The target was a VHS domain-containing protein from Mesangiospermae.

Target sequence: MAASDLVNAATNENLKEVDWGKNIQICELVAKHHGQGKDVIKSVKKRLRSKNTNVQLFSVMLLEMLLNNCGEHIHMQIIDNRVLPLLVKIVKKKTQMPVEERIFLLLEAVQTLVGGASGKFPQYYYAYCDLMVCTLNS

Starting nanobody, numbered sequentially along the chain: QVQLQESGGGLVQPGGSLRLSCAASGSISSIDGMGWYRQPPGKQREWVATILKSGSTYYADSVKGRFAISRDNAKNTVYLQMNDLKPEDTAVYYCNAREILGNSWGQGTQVTVSS

Predicted structure:
Amino acid sequence: MAASDLVNAATNENLKEVDWGKNIQICELVAKHHGQGKDVIKSVKKRLRSKNTNVQLFSVMLLEMLLNNCGEHIHMQIIDNRVLPLLVKIVKKKTQMPVEERIFLLLEAVQTLVGGASGKFPQYYYAYCDLMVCTLNS
Amino acid sequence: QVQLQESGGGLVQPGGSLRLSCAASGSISSIDGMGWYRQPPGKQREWVATILKSGSTYYADSVKGRFAISRDNAKNTVYLQMNDLKPEDTAVYYCNAREILGNSWGQGTQVTVSS
Repeated sequence: MAASDLVNAATNENLKEVDWGKNIQICELVAKHHGQGKDVIKSVKKRLRSKNTNVQLFSVMLLEMLLNNCGEHIHMQIIDNRVLPLLVKIVKKKTQMPVEERIFLLLEAVQTLVGGASGKFPQYYYAYCDLMVCTLNS
Repeated sequence: QVQLQESGGGLVQPGGSLRLSCAASGSISSIDGMGWYRQPPGKQREWVATILKSGSTYYADSVKGRFAISRDNAKNTVYLQMNDLKPEDTAVYYCNAREILGNSWGQGTQVTVSS
């Protein structure tokens, strides 16, 4: 089954809550097959662009699961595939949707975890700082 | 910041049972789910079971039907009832509390299944 099919099933608009089993399955795929990380992240990025807010929310939750269960390779894929600019763009829309708050908290948490501006992946810090101005002014 | 206190590990014969407990304290309102991971000797840490904030439960295939995860909301405590234990269940068991990102982990409790 293609990575996009798994990601689409895990982020399906008809889900009533996060499908933990599918999320774990995707994380195991990425851990077992390093080349799948790129395809999974590209698919997550596509789902983040959905106009359906449930699809967006489940996509953020899948990204959280990948960040929690996959190694440094997933950080490189997130950065290289420009997922961070998309996350920032979503939060800056200020539509007051739950997904916007979750993305903000995700960026705050991950930049802290990886050491901020002085860490291995300062791109998370820069994304978070971009939002701090908007959050403080809201 | 979530602090996790584990208990209940020990030595048990094959076919036996143990109940692990994990009490959560601190900033617990942001926890999305709690669960258990284990690290067998010489192997990578692996997921065992999770209970979500909604009450939904999920299990790794290797433990389905033998393990049951539950929660006492009044005590913010999660339990793992482990039945029909096998030697391959031998591992350090870690309680996990998941927020949006970042995991709080307990110190681990040893479970040894041996004759």

All structures and binding outcomes here were computational predictions, and none was measured.

It seemed that Ser56 to Ala and Leu101 to Phe, when placed in the starting nanobody, were unfavorable to predicted binding. Ser56 had hydrogen-bonded to the target's Glu17, while Leu101 in CDR3 had nestled against the target's Leu67, Leu106, Ala109 and Val110. The variant could not be placed reliably, so a lost hydroxyl and an oversized ring were only possible explanations.

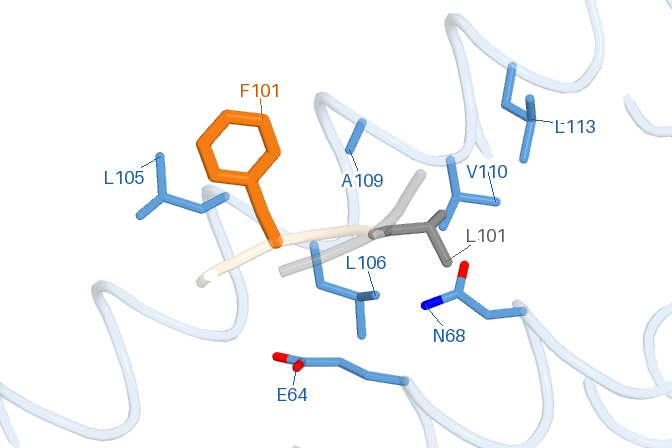
Leu101 to Phe near the target's Leu106, Ala109 and Val110, with the old side chain gray, the new one orange and target residues blue. Only one of the repeated predictions is pictured each time, with dashes for its possible hydrogen bonds; the discussion ignores those that don't recur across predictions.

Under Ser56 to Gly and Tyr58 to Arg, both in CDR2, modelled binding was worse. The pair removed the serine's bond to the target's Glu17 and put a charge where an aromatic ring had rested on the target's Trp20. Either could have hurt, but no dependable structure emerged.

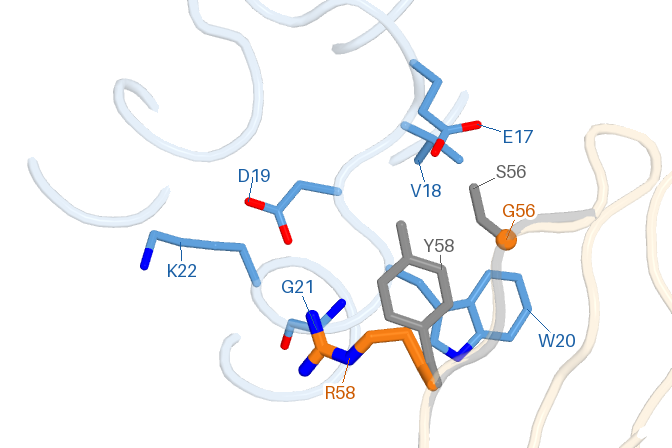
Tyr58 to Arg and Ser56 to Gly, laid onto the earlier design's pose near the target's Glu17, Asp19 and Trp20.

Had the binder taken on Ser54 to Val, Arg98 to Pro and Asn103 to Ile, the expected result would have been a loss of binding. Ser54 had hydrogen-bonded to the target's Glu17, Arg98 had lain on its Trp20 and formed a salt bridge with its Glu64, and Asn103 had grazed its Asn68. The new arrangement was uncertain, though none of the replacement side chains could supply those polar bonds.

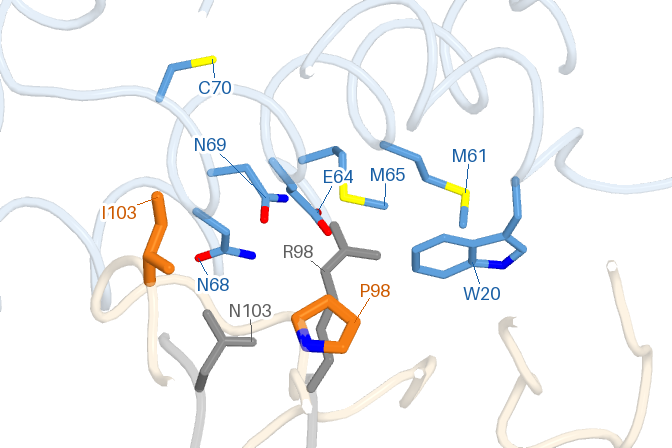
Arg98 to Pro and Asn103 to Ile beside the target's Trp20, Glu64 and Asn68.

Arg98 to Tyr and Glu99 to Gln, placed together in CDR3, appeared highly favorable to predicted binding. Tyr98 stayed on the target's Trp20, traded the salt bridge with Glu64 for a hydrogen bond and reached Met65. Gln99 only brushed the target's Asn68, which the binder's Leu101 now also met. A ring tipped with a hydroxyl plausibly suited this partly greasy, partly polar surface, although this variant did not separate the substitutions. Both entered the working design.

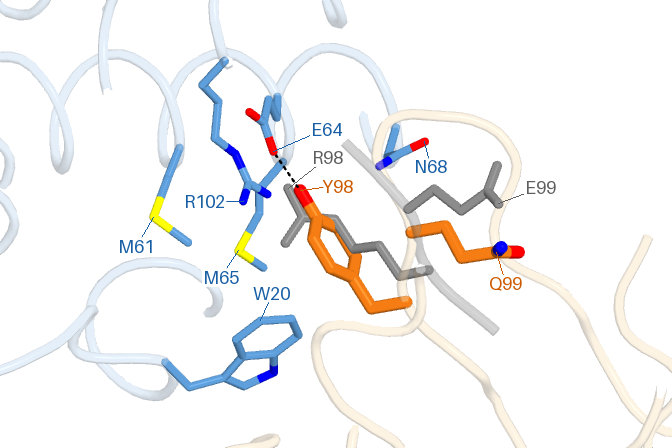
Arg98 to Tyr and Glu99 to Gln with the target's Trp20, Glu64, Met65 and Asn68.

With Gly33 to Ala in CDR1, computed binding was better. Glycine had made no lasting contact, whereas alanine leaned on the target's Trp20, probably filling a small gap with its methyl group. Elsewhere, the binder's Asn103 gained a hydrogen bond to the target's Asn68, and its Tyr58 lost one to the target's Glu17. Ala33 was kept.

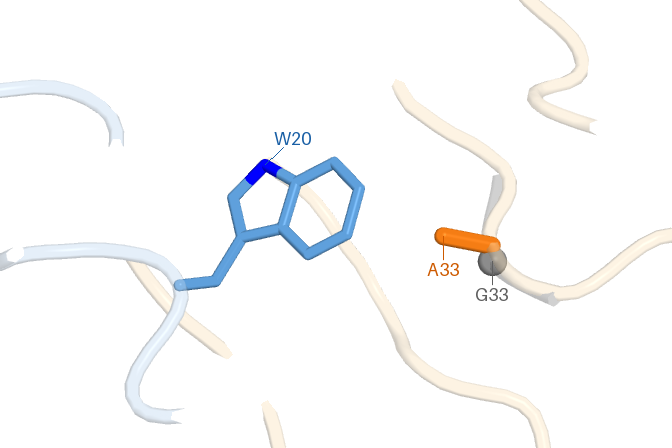
Gly33 to Ala next to the target's Trp20.

Adopting Leu52 to Tyr, Tyr58 to Gln and Ile100 to Tyr would have brought a large predicted loss of binding. Leu52 and Tyr58 had covered the target's stretch from Glu17 to Trp20, and Ile100 had sat against its Arg102, Leu105 and Leu106. The added rings may have crowded these sites, but without a trustworthy pose the cause stayed open.

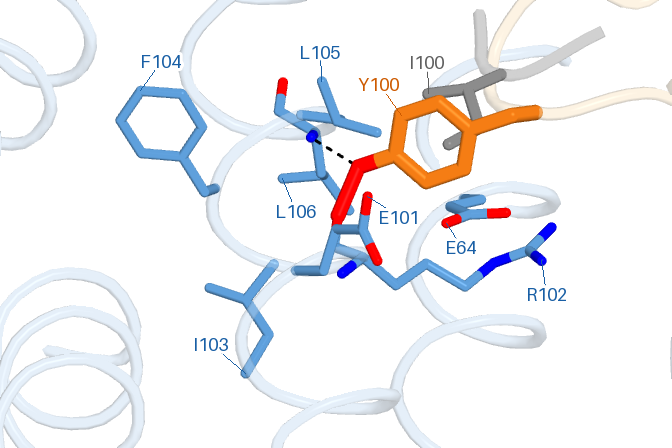
Ile100 to Tyr near the target's Arg102, Leu105 and Leu106.

It seemed that Asp32 to Glu and Tyr58 to Val, when placed in the working design, were largely inconsequential for predicted binding. Glu32 preserved a salt bridge to the target's Arg102 but approached its similarly charged Glu64. Val58 gave up the tyrosine's hydrogen bond to the backbone of the target's Val18 and only skimmed Trp20 and Gly21. Either the tyrosine was dispensable or the substitutions offset each other, and the pair was not kept.

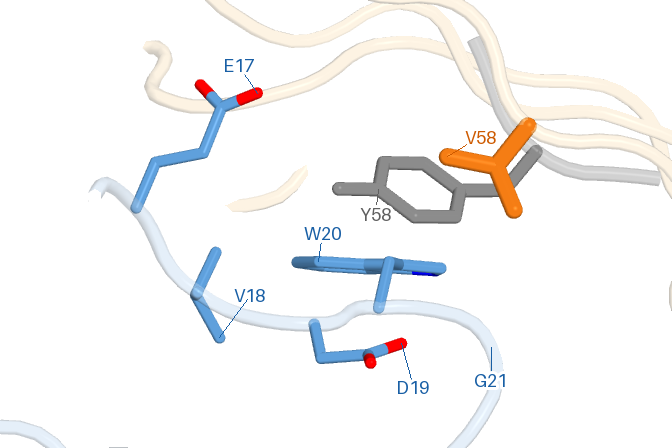
Tyr58 to Val alongside the target's Val18, Asp19, Trp20 and Gly21.

Under Tyr98 to Ser, modelled binding was far worse. Serine still touched the target's Trp20 but lost Met65, Asn68 and the hydrogen bond to Glu64. The binder shifted, and its Leu101 and Asn103 let go of the target's Asn68. Since this substitution came alone, it suggested that the tyrosine's bulk and reach helped seat the surrounding loop.

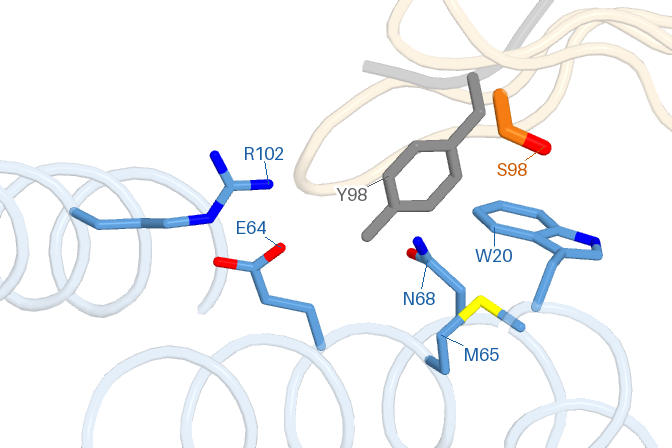
Tyr98 to Ser among the target's Trp20, Glu64, Met65 and Asn68.

When the binder took on Asp32 to Glu and Gly102 to Leu, the result was an improvement in predicted binding. Glu32 again paired with the target's Arg102 close to Glu64, while the binder's Leu102, like the glycine, found no consistent partner. Leu101 gained contact with the target's Glu64, and Ile100 lost the target's Leu106. These contacts did not clearly explain the gain. Both substitutions were carried forward.

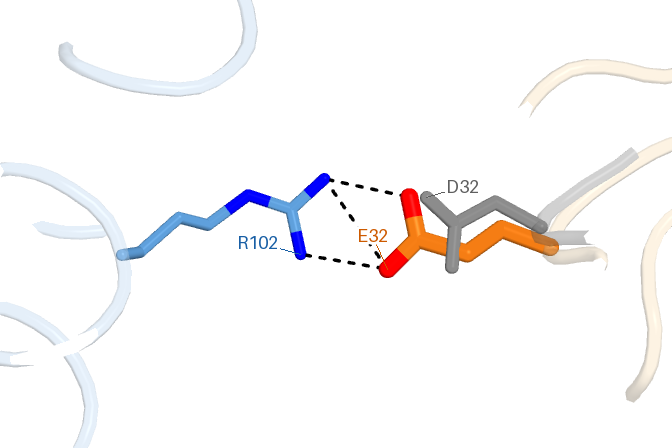
Asp32 to Glu beside the target's Arg102.

Ile28 to Thr in CDR1 and Lys53 to Ser in CDR2 appeared to make little difference to computed binding. Neither position engaged the target steadily before or after, which probably explained the tolerance. The working design stayed as it was.

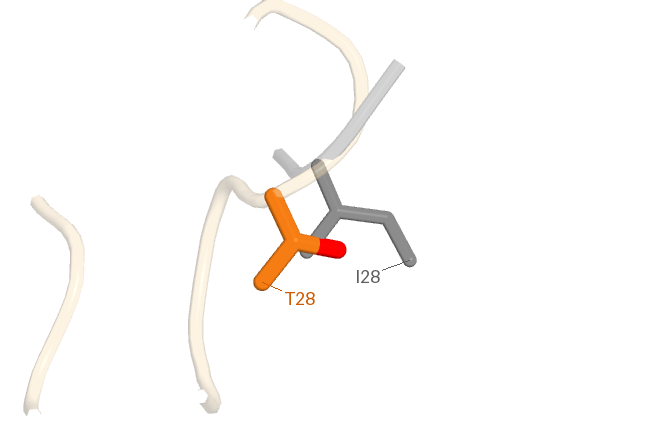
Ile28 to Thr, with no target residue near enough to be drawn.

Under Leu52 to Ser, Ile100 to Leu and Leu102 to Arg, predicted binding was better. Ser52 kept only a light touch on the target's Glu17 and Trp20, where leucine had packed. Leu100 held on to the target's Leu105 and exchanged the target's Arg102 for Glu64, while the binder's own new Arg102 made no stable contact.

The neighbors adjusted too. The binder's Glu32 met the target's Trp20, Thr50 lost a hydrogen bond to that tryptophan, and framework Trp47 left it, gaining the target's Gly21 and a backbone hydrogen bond with Glu28. The benefit may have come from this resettling, and all three substitutions joined the working design.

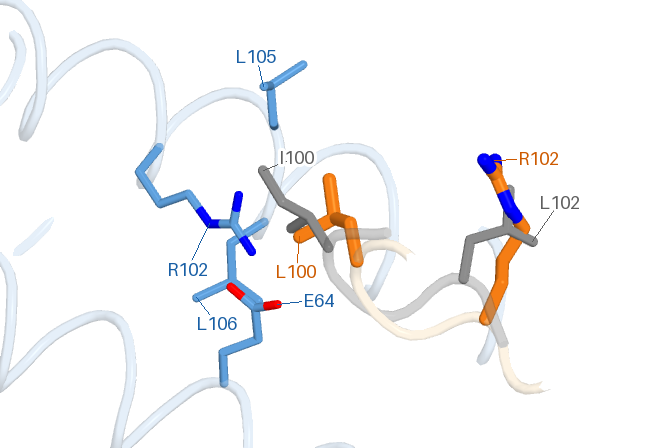
The binder's Ile100 to Leu and Leu102 to Arg near the target's Glu64, Arg102 and Leu105.

Had the binder taken on Glu32 to Met and Ser54 to Tyr, the expected result would have been a steep loss of binding. Met32 stayed against the target's Trp20 but could not form the salt bridge with its Arg102. Tyr54 rested on the target's Glu17 instead of hydrogen-bonding to it, and Tyr98 lost its bond to the target's Glu64. New hydrogen bonds from Ser52 and Asn103 to the target's Glu17 and Asn69 apparently did not compensate.

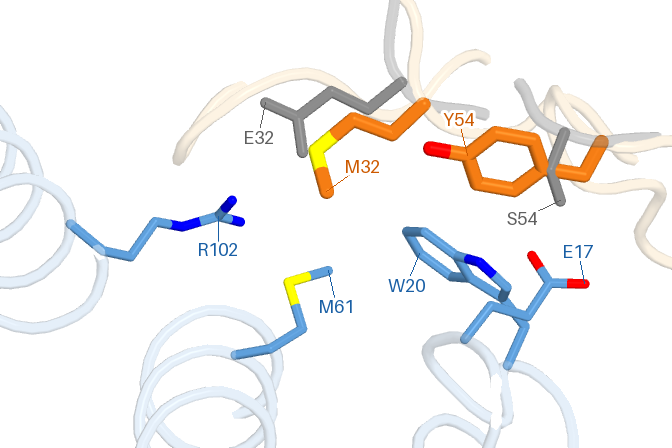
Glu32 to Met and Ser54 to Tyr with the target's Glu17, Trp20 and Arg102.

It seemed that Tyr98 to Arg, restoring the starting residue, was unfavorable to modelled binding. Arginine touched the target's Trp20 and Met65 but lost Glu64 and Asn68, and its original salt bridge did not return. The binder's Leu101 also slipped off the target's Asn68 and Leu113. Tyrosine's fit appeared to matter more here than an opposite charge.

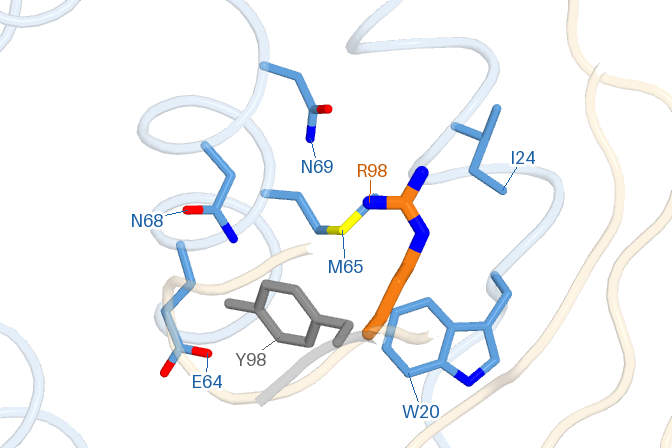
Tyr98 to Arg amid the target's Trp20, Glu64, Met65 and Asn68.

With Tyr98 to Leu and Asn103 to Thr, computed binding was worse. Thr103 maintained the hydrogen bond to the target's Asn68, whereas Leu98 retained only Trp20 and Met65 among the tyrosine's partners. Leu101 also lost the target's Glu64 and Asn68. Position 98 was the likelier cause, suggesting that hydrophobic packing alone fell short there.

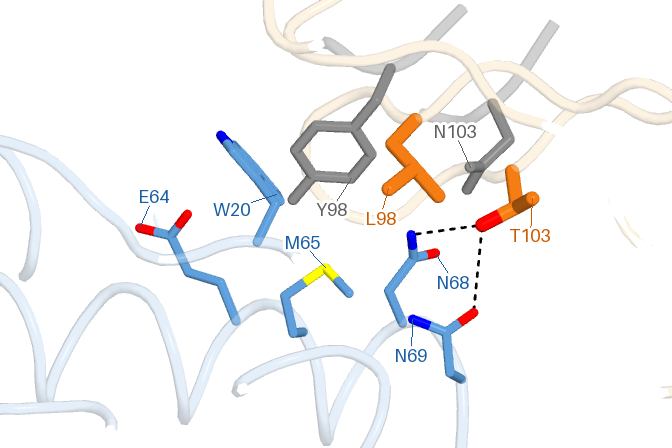
Tyr98 to Leu and Asn103 to Thr near the target's Trp20, Met65 and Asn68.

Taking on Glu32 to Asp, Ser52 to Phe and Tyr98 to Phe would have meant a large drop in predicted binding. These substitutions shortened the acid paired with the target's Arg102, added bulk beside its Glu17 and Trp20, and removed the hydroxyl bonded to its Glu64. No convincing pose was found, so the loss could not be pinned on any one of them.

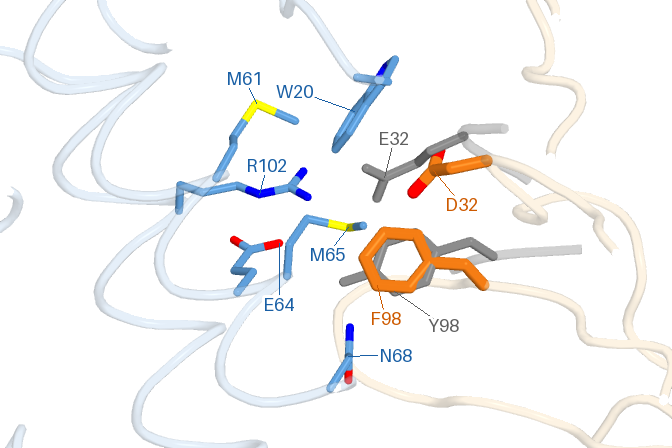
Tyr98 to Phe and Glu32 to Asp with the target's Trp20, Glu64 and Arg102.

The best design overall combined Asp32 to Glu, Gly33 to Ala, Leu52 to Ser, Arg98 to Tyr, Glu99 to Gln, Ile100 to Leu and Gly102 to Arg. It was predicted to bind far better than the start, with a confidently modelled interface.

Final sequence: QVQLQESGGGLVQPGGSLRLSCAASGSISSIEAMGWYRQPPGKQREWVATISKSGSTYYADSVKGRFAISRDNAKNTVYLQMNDLKPEDTAVYYCNAYQLLRNSWGQGTQVTVSS

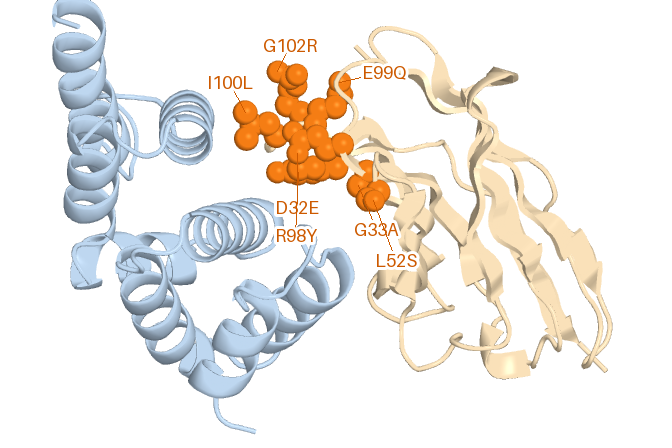
The whole final complex, with the target pale blue, the binder pale orange and side chains that differ from the start as orange spheres.

The predictions favored a binder that surrounded the target's Trp20 and laid CDR3 along the neighboring helices. The clearest preferences were tyrosine at binder position 98, which combined packing with a hydrogen bond to the target's Glu64, and alanine over glycine at 33. The favored design also had leucines at 100 and 101 against hydrophobic helix surfaces, an acid at 32 for the target's Arg102, serines at 54 and 56 for its Glu17, and a hydrogen-bonding side chain at 103 for its Asn68. The binder's Trp47, Thr50 and Tyr58 completed the surface, though most of these roles were never tested singly.

The predictions argued most directly against replacing Tyr98. More tentatively, since those substitutions came in groups, they disfavored aromatic rings at binder positions 52, 54, 100 and 101, removing the charge at 32, and giving up the small hydroxyl side chains facing the target's Glu17.